# Editing a nanobody against a DUF86 protein

The target is a DUF86 domain-containing protein from Aeromonadaceae.

Target sequence: MWELDYVHPQQGTTSIDNNGYLSAQQEHLDQCELDLAELQRRLSQAPWSRFEQRAAERTLQLLIKSCIGIAKQWSKQVTGKASNEALTAFNRLTDRQLIQVQIPWRKVVGLRNALVHDYLEVDTDIIRDVIASNYHQPLLEFARQGLIALGSVRSEASQ

Starting nanobody: QVQLVESGGGLVQAGGSLRLSCAVSGRTSSILSTGWFRQAPGKEREFVATIGRVLGMTLYADSVKGRFTISRDTAKNMVFLQMNSLKIEDTALYYCAVRTNYRRPDATKEESMNYWGQGTQVTVSS

Co-folded model of the target and the binder:
């Protein structure tokens, strides 16, 4: 009965906090990290093929999507207010001093939006630079920090 | 074809702050990332921080996270390293470096850098 636990109406399993969700997100981040590491390794040896370029774009898109989703859940948890907008969620976390302003989230979200809506117009050098320079690592760190934070509140509520 | 000049080094007491500058000139459009590395006497040069040209993403060595901030002024072709809460072990010759070739991955590795400045000395005293 993974999706529901009615022993404690609103706190036994939170609406977004069941063990399945956090485990699935962690596994997804681990796969993103492995895929990006392999793409980085391949780029060091030769220019990417079209398949590798598409894989890099998709994987980065999914990682940023995860960051946005985690930010929305985390900011809702700490402020009590849902956000429809990614930047609002990141700003709320920054205002609470839970994250620092060092990641340029406006540009990162903009990249994801471009990859979703204007795929063929995204400068491929941007994707290669992000992965070749390990600039995806702060995104993974943010996402994992957020999952830990979401899990910690759930643990405290269960105690 | 890229020239790098560091400045801002000096002597500072532990707990103090210092700001390093790197003036970048030449073929700046070829730059993928700009970084800071440091070398203490008798030790290998180690990564400190890097910033990407397009998105401005940053990476830091674990030893400096939370204390150092890399930033840039794109209009002036300047990159800065703000160093706060300095420790004696931060004493080193600090180098600015640029990476211009994406086939050398990992902007945190000195082997990936294509051009280097001359270095500026930072000395932290007790």
């Amino acid at each position: 009965m993974w999706e529901l636990d009615y022993v404690h109406p609103q706190q036994g399993t939170t609406s977004i906090d069941n063990n399945g969700y956090l485990s699935a997100q962690q596994e997804h981040l681990d796969q993103c990290e492995l895929d990006l590491a392999e793409l980085q390794r391949r780029l060091s040896q030769a220019p990417w093929s079209r398949f590798e370029q598409r894989a890099a774009e998709r994987t980065l898109q999914l990682l940023i999507k995860s960051c946005i989703g985690i930010a929305k859940q985390w900011s809702k948890q700490v402020t009590g207010k849902a956000s429809n907008e990614a930047l609002t969620a990141f700003n709320r976390l920054t205002d609470r001093q839970l994250i620092q302003v060092q990641i340029p989230w406006r540009k990162v979200v903009g990249l994801r939006n471009a990859l979703v809506h204007d795929y063929l117009e995204v400068d491929t050098d941007i994707i290669r630079d992000v992965i070749a320079s390990n600039y995806h690592q702060p995104l993974l760190e943010f996402a994992r920090q957020g999952l830990i934070a979401l899990g910690s509140v759930r643990s405290e509520a269960s105690q | 074809q890229v020239q790098l000049v560091e400045s801002g080094g000096g002597l500072v007491q532990a707990g103090g702050s210092l700001r390093l500058s790197c003036a970048v000139s030449g073929r700046t459009s070829s730059i993928l990332s700009t970084g800071w590395f440091r070398q203490a006497p008798g030790k290998e040069r180690e990564f400190v921080a890097t910033i990407g040209r397009v998105l401005g993403m940053t990476l830091y060595a674990d030893s400096v996270k939370g204390r150092f901030t890399i930033s840039r002024d794109t209009a002036k072709n300047m990159v800065f390293l703000q160093m706060n809460s300095l420790k004696i072990e931060d004493t080193a010759l600090y180098y600015c470096a640029v990476r211009t070739n994406y086939r050398r991955p990992d902007a945190t590795k000195e082997e990936s850098m294509n051009y280097w400045g001359q270095g500026t000395q930072v000395t932290v005293s007790s």

The starting design sits on a mostly helical surface. In CDR2, T50 and the G52 backbone hydrogen-bond to target Y135, while M57 and L59 pack against it. In CDR3, R99 forms a salt bridge with target D129, and Y102 rests on target L43 and R128.

All structures and binding effects here are modeled, and none has been tested experimentally. Numbering is sequential along each chain, and residues are the nanobody's unless marked as the target's. Each variant is compared with the parent sequence, the best design so far, which changes only where stated.

## 1. R99->E

R99->E is predicted to bind far worse. Arginine pairs with target D129 and hydrogen-bonds to target S133; with glutamate, no reliable pose emerges. Placing a negative charge near the aspartate probably causes repulsion.

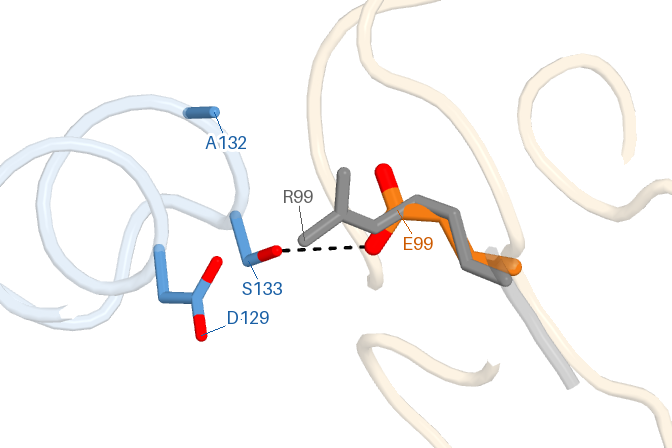
R99->E near target D129, A132 and S133, with the old side chain gray, the new one orange and target residues blue. Only one of the repeated predictions is pictured each time, with dashes for its possible hydrogen bonds; the text goes by what most predictions agree on, which may be fewer bonds.

## 2. L55->R/A107->S

Predicted binding is much worse with L55->R/A107->S. In the parent sequence, L55 lies against target K107 and A107 against target S133, but the variant's placement is uncertain. Arginine may be repelled by the lysine, though either edit could be responsible.

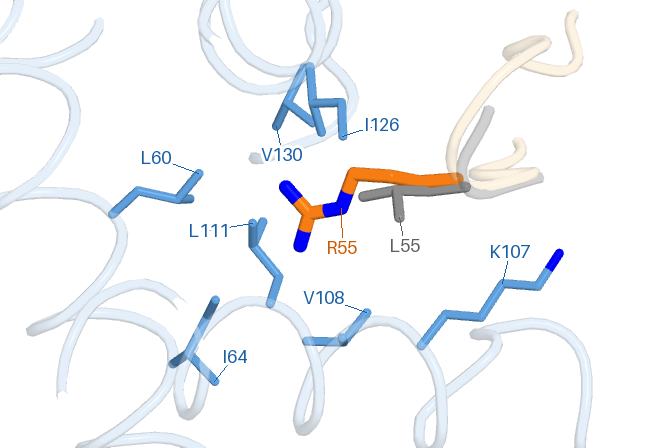
L55->R, overlaid on the parent pose, near target K107, L111, I126 and V130.

## 3. L55->Q

L55->Q is also predicted to bind far worse. Leucine's packing against target K107 gives way to an unsettled pose. Glutamine is uncharged and similar in size, so the loss suggests that this position needs a hydrophobic side chain.

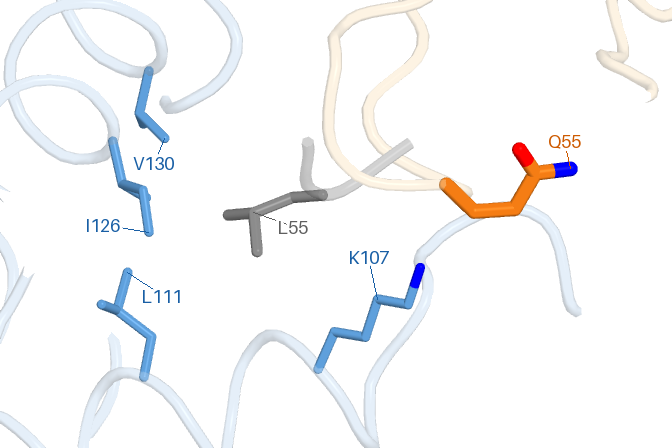
L55->Q, overlaid on the parent pose, near target K107, L111, I126 and V130.

## 4. G52->D

With G52->D, the nanobody is predicted to bind worse. The glycine backbone hydrogen-bonds to target Y135, whereas the variant cannot be placed reliably. Aspartate may crowd this close approach or repel target D129.

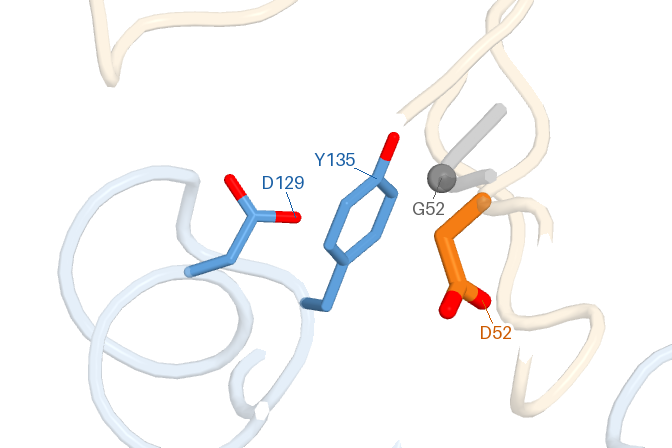
G52->D beside target D129 and Y135.

## 5. V54->R/Y102->V

V54->R/Y102->V is predicted to bind better and becomes the parent sequence. R54 keeps valine's packing against target I126 and adds a salt bridge to target D123. V102 retains tyrosine's contacts with target L43 and R128 and adds target A132.

Elsewhere, L32 meets target D129, while R99 trades its salt bridge for a hydrogen bond to the target A132 backbone. Arginine's nonpolar stem and charged tip seem well suited to an isoleucine flanked by acids, but neither edit can be credited alone.

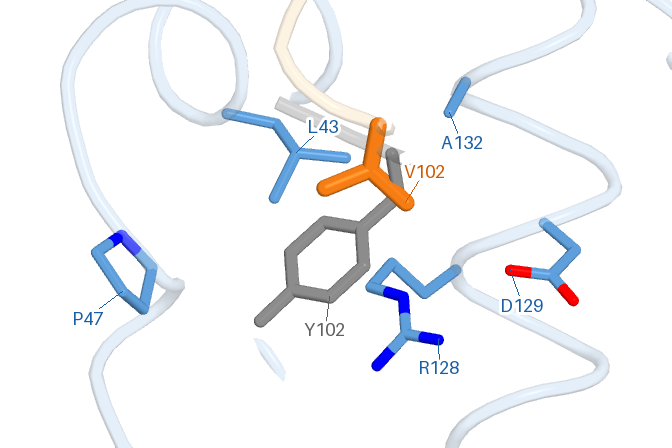
Y102->V among target L43, R128 and A132.

## 6. R103->G

R103->G makes predicted binding far worse. Arginine packs against target S44, which glycine only grazes, and L32 loses target D129. Removing the side chain may both sacrifice packing and loosen CDR3.

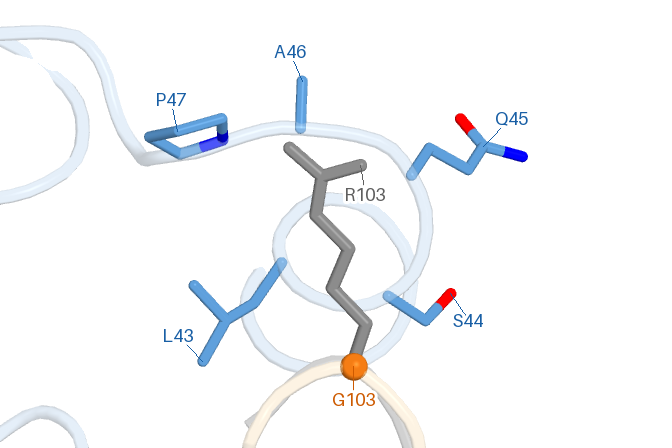
R103->G beside target L43, S44 and Q45.

## 7. M57->A/L59->V

The M57->A/L59->V variant is predicted to bind much worse. M57 spans target I103, P104, Y135, P138 and L139, and L59 also covers target Y135 and P138. With both shortened, no dependable pose remains, plausibly because this hydrophobic patch is left underfilled.

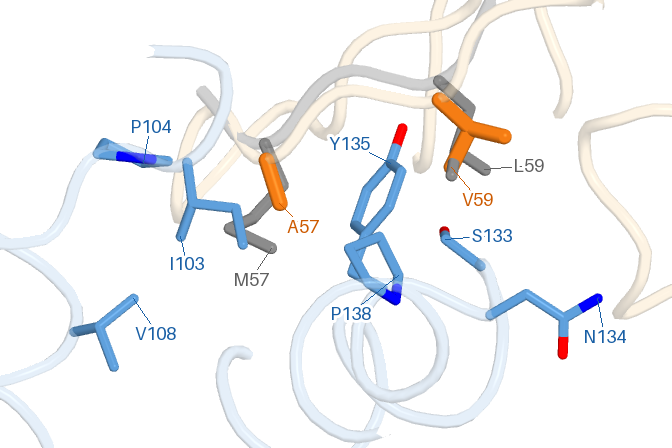
M57->A/L59->V facing target I103, P104, Y135 and P138.

## 8. K109->R

K109->R is predicted to bind better and is carried forward. Neither lysine nor arginine at this CDR3 position touches the target consistently, so the contacts do not explain the gain.

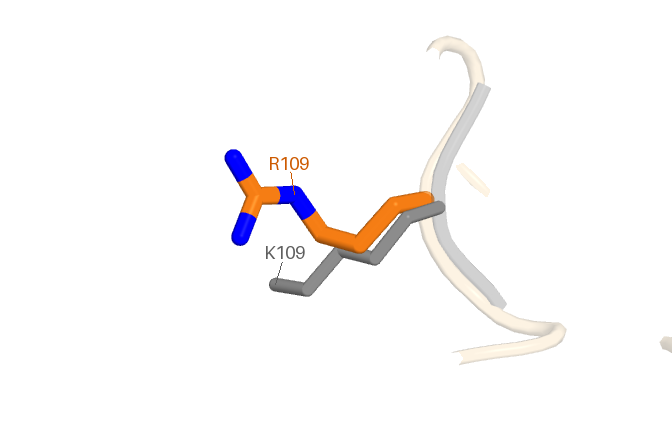
K109->R, with no target residue close enough to draw.

## 9. D106->G

Far worse binding is predicted for D106->G. The aspartate only brushes target A132, yet glycine leaves the pose uncertain. That faint contact explains little; the aspartate may instead help hold CDR3 in shape.

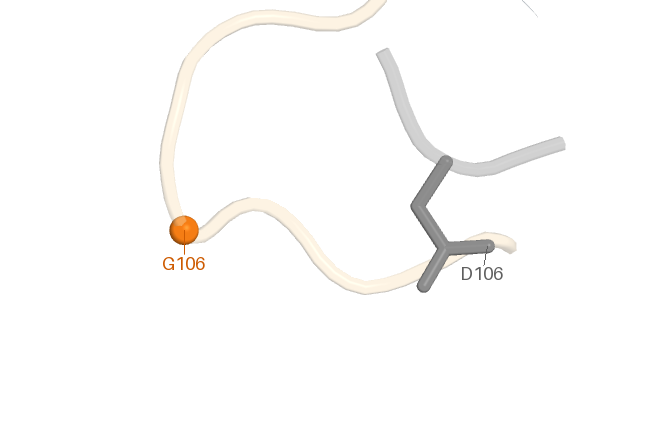
D106->G, overlaid on the parent pose, with no target residue close enough to draw.

## 10. S33->I/L55->R

S33->I/L55->R is predicted to bind far worse. In the parent sequence, S33 in CDR1 touches target Y135, and L55 sits against target I126 and V130. The variant has no trustworthy placement. Burying a charge would be costly, consistent with the glutamine result, although the bulkier I33 could also contribute.

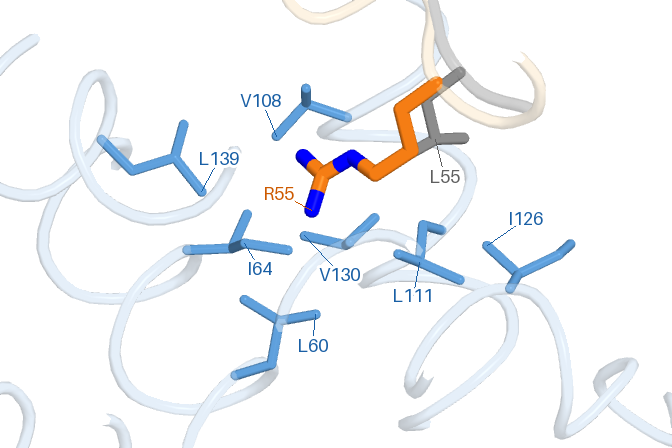
L55->R, overlaid on the parent pose, among target V108, L111, I126 and V130.

## 11. V102->I

Predicted binding worsens with V102->I. Valine here packs against target R128, and isoleucine also reaches target L43 and A132. However, R54 loses the salt bridge it now makes to target D129, and R99 loses its hydrogen bond to target A132. The extra bulk may shift neighboring loops, so more local packing need not help.

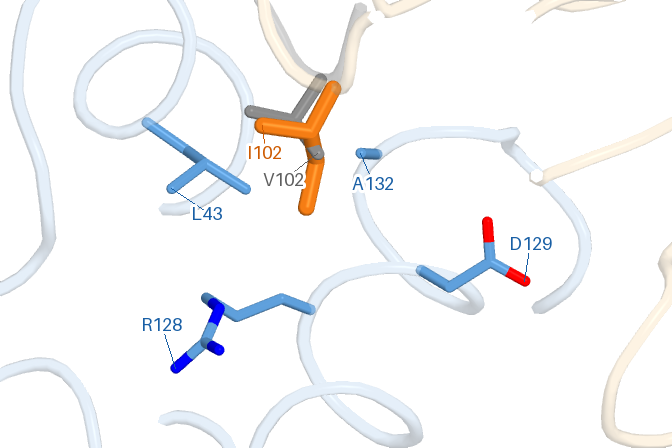
V102->I among target L43, R128, D129 and A132.

## 12. G56->N/L59->V

G56->N/L59->V is predicted to bind much worse. Glycine scarcely meets target P104, whereas N56 packs against target K107, as does L55. Meanwhile, V59 gives up leucine's contacts with target Y135 and P138, and both S33 and T50 lose that tyrosine. Disruption around it probably outweighs the new packing, though the edits' separate effects are unknown.

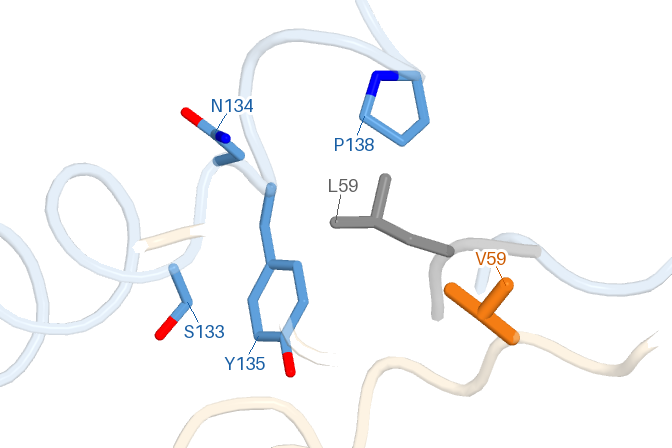
L59->V near target N134, Y135 and P138.

## 13. R54->P

With R54->P, predicted binding is far worse. Proline still touches target I126 but cannot replace the salt bridges to target D123 and D129. S33 also loses target Y135, and M57 loses target P138, suggesting that the rigid ring distorts CDR2. A new backbone hydrogen bond between P105 and target S133 does not compensate.

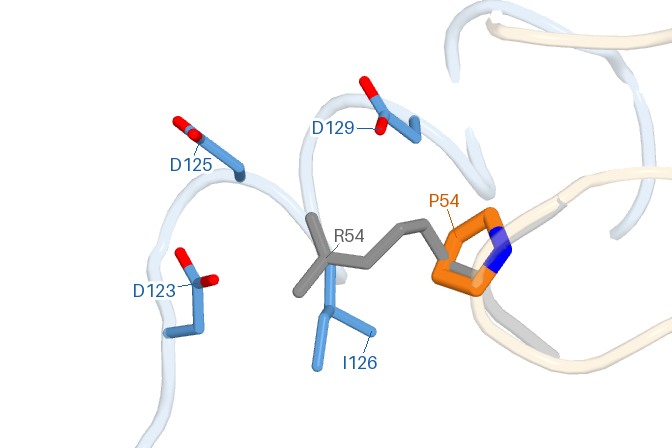
R54->P beside target D123, D125, I126 and D129.

## 14. R54->V/R103->G

R54->V/R103->G is predicted to bind worse. V54 keeps target I126 and gains a backbone hydrogen bond to target K107, but arginine's salt bridges disappear. G103 hardly reaches target S44, and P105 loses target Q40.

L55 picks up target K107, and R99 switches from target A132 back to target D129. These rearrangements may explain why the loss is milder than for R103->G alone, although the parent sequence also differs.

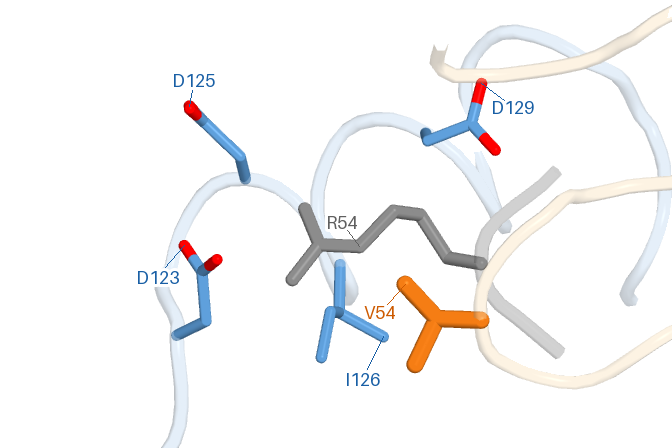
R54->V beside target D123, D125, I126 and D129.

## 15. R99->A

R99->A is predicted to bind far better and joins the parent sequence. Alanine gives up the hydrogen bonds to target A132 and S133 and makes no lasting contact. R54 now packs against target D125, although it also approaches the like-charged target R128. D106 gains target N134, while T50 loses its packing against target Y135.

These mixed changes do not fully explain the gain. A small neutral residue may let the loops settle, without the repulsion suspected for glutamate.

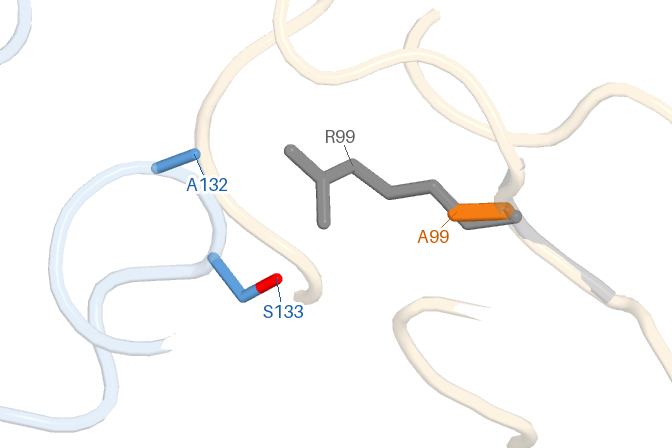
R99->A near target A132 and S133.

## 16. T58->Y

Much worse binding is predicted for T58->Y. Threonine only skims target Q102, Y135 and P138. Tyrosine packs against target Q102 and I103 and hydrogen-bonds to the former's backbone. In CDR3, P105 gains target A132, but R103 loses target S44. The large ring may tilt the nanobody, though the contacts do not explain so large a loss.

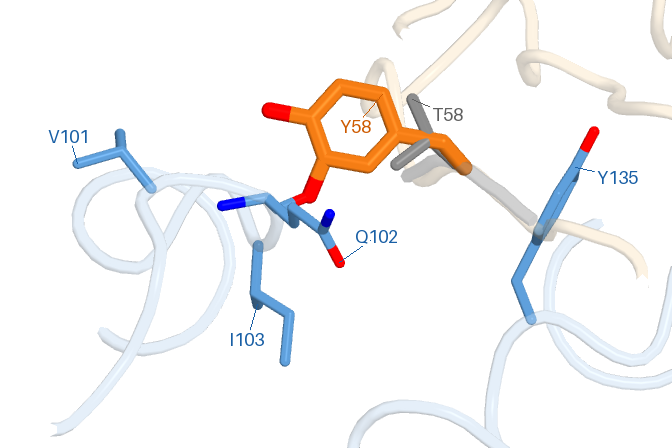
T58->Y near target Q102, I103 and Y135.

## 17. R103->T

R103->T is predicted to bind far worse. Threonine preserves the packing against target S44, while D106 loses target N134. Together with the glycine result, this suggests that arginine's length, charge or influence on loop shape matters beyond that contact.

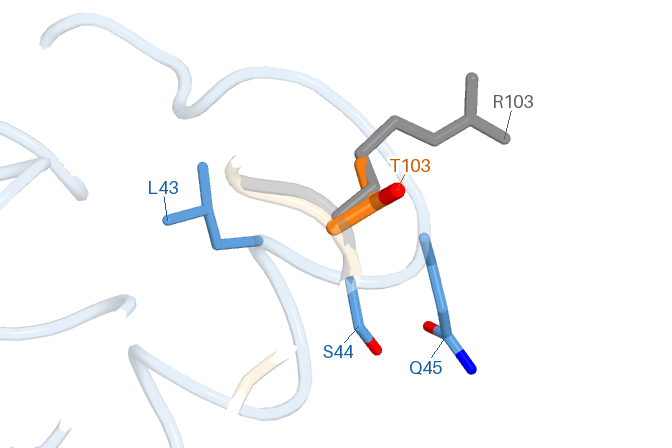
R103->T beside target L43, S44 and Q45.

## The final design

The best design is variant 15, carrying V54->R/R99->A/Y102->V/K109->R. It is predicted to bind far better than the start, with a confidently modeled interface.

Final sequence: QVQLVESGGGLVQAGGSLRLSCAVSGRTSSILSTGWFRQAPGKEREFVATIGRRLGMTLYADSVKGRFTISRDTAKNMVFLQMNSLKIEDTALYYCAVATNVRRPDATREESMNYWGQGTQVTVSS

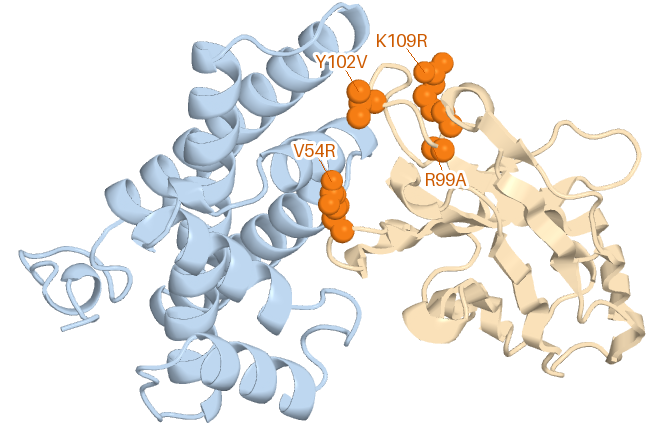
The final complex, with the target pale blue, the nanobody pale orange and side chains that differ from the start as orange spheres.

## What this target wants

The predictions favor a close fit around target Y135: packing from S33, hydrogen bonds from T50 and the I51 and G52 backbones, and long hydrophobic side chains at 57 and 59. They also favor leucine at 55 against target V130, and arginine at 54 to reach target D123 and D129.

In CDR3, they favor small, neutral A99, compact V102, R103 against target S44, and retaining D106 and A107, whose backbones pair with target A132 and S133. R109 is preferred for unexplained reasons.

The predictions argue against acids at 52 or 99, polar residues at 55, proline at 54, tyrosine at 58, shortening 57 and 59 together, and glycine at 103 or 106. They also disfavor gaining local contacts at the expense of those around target Y135, D129 and S44.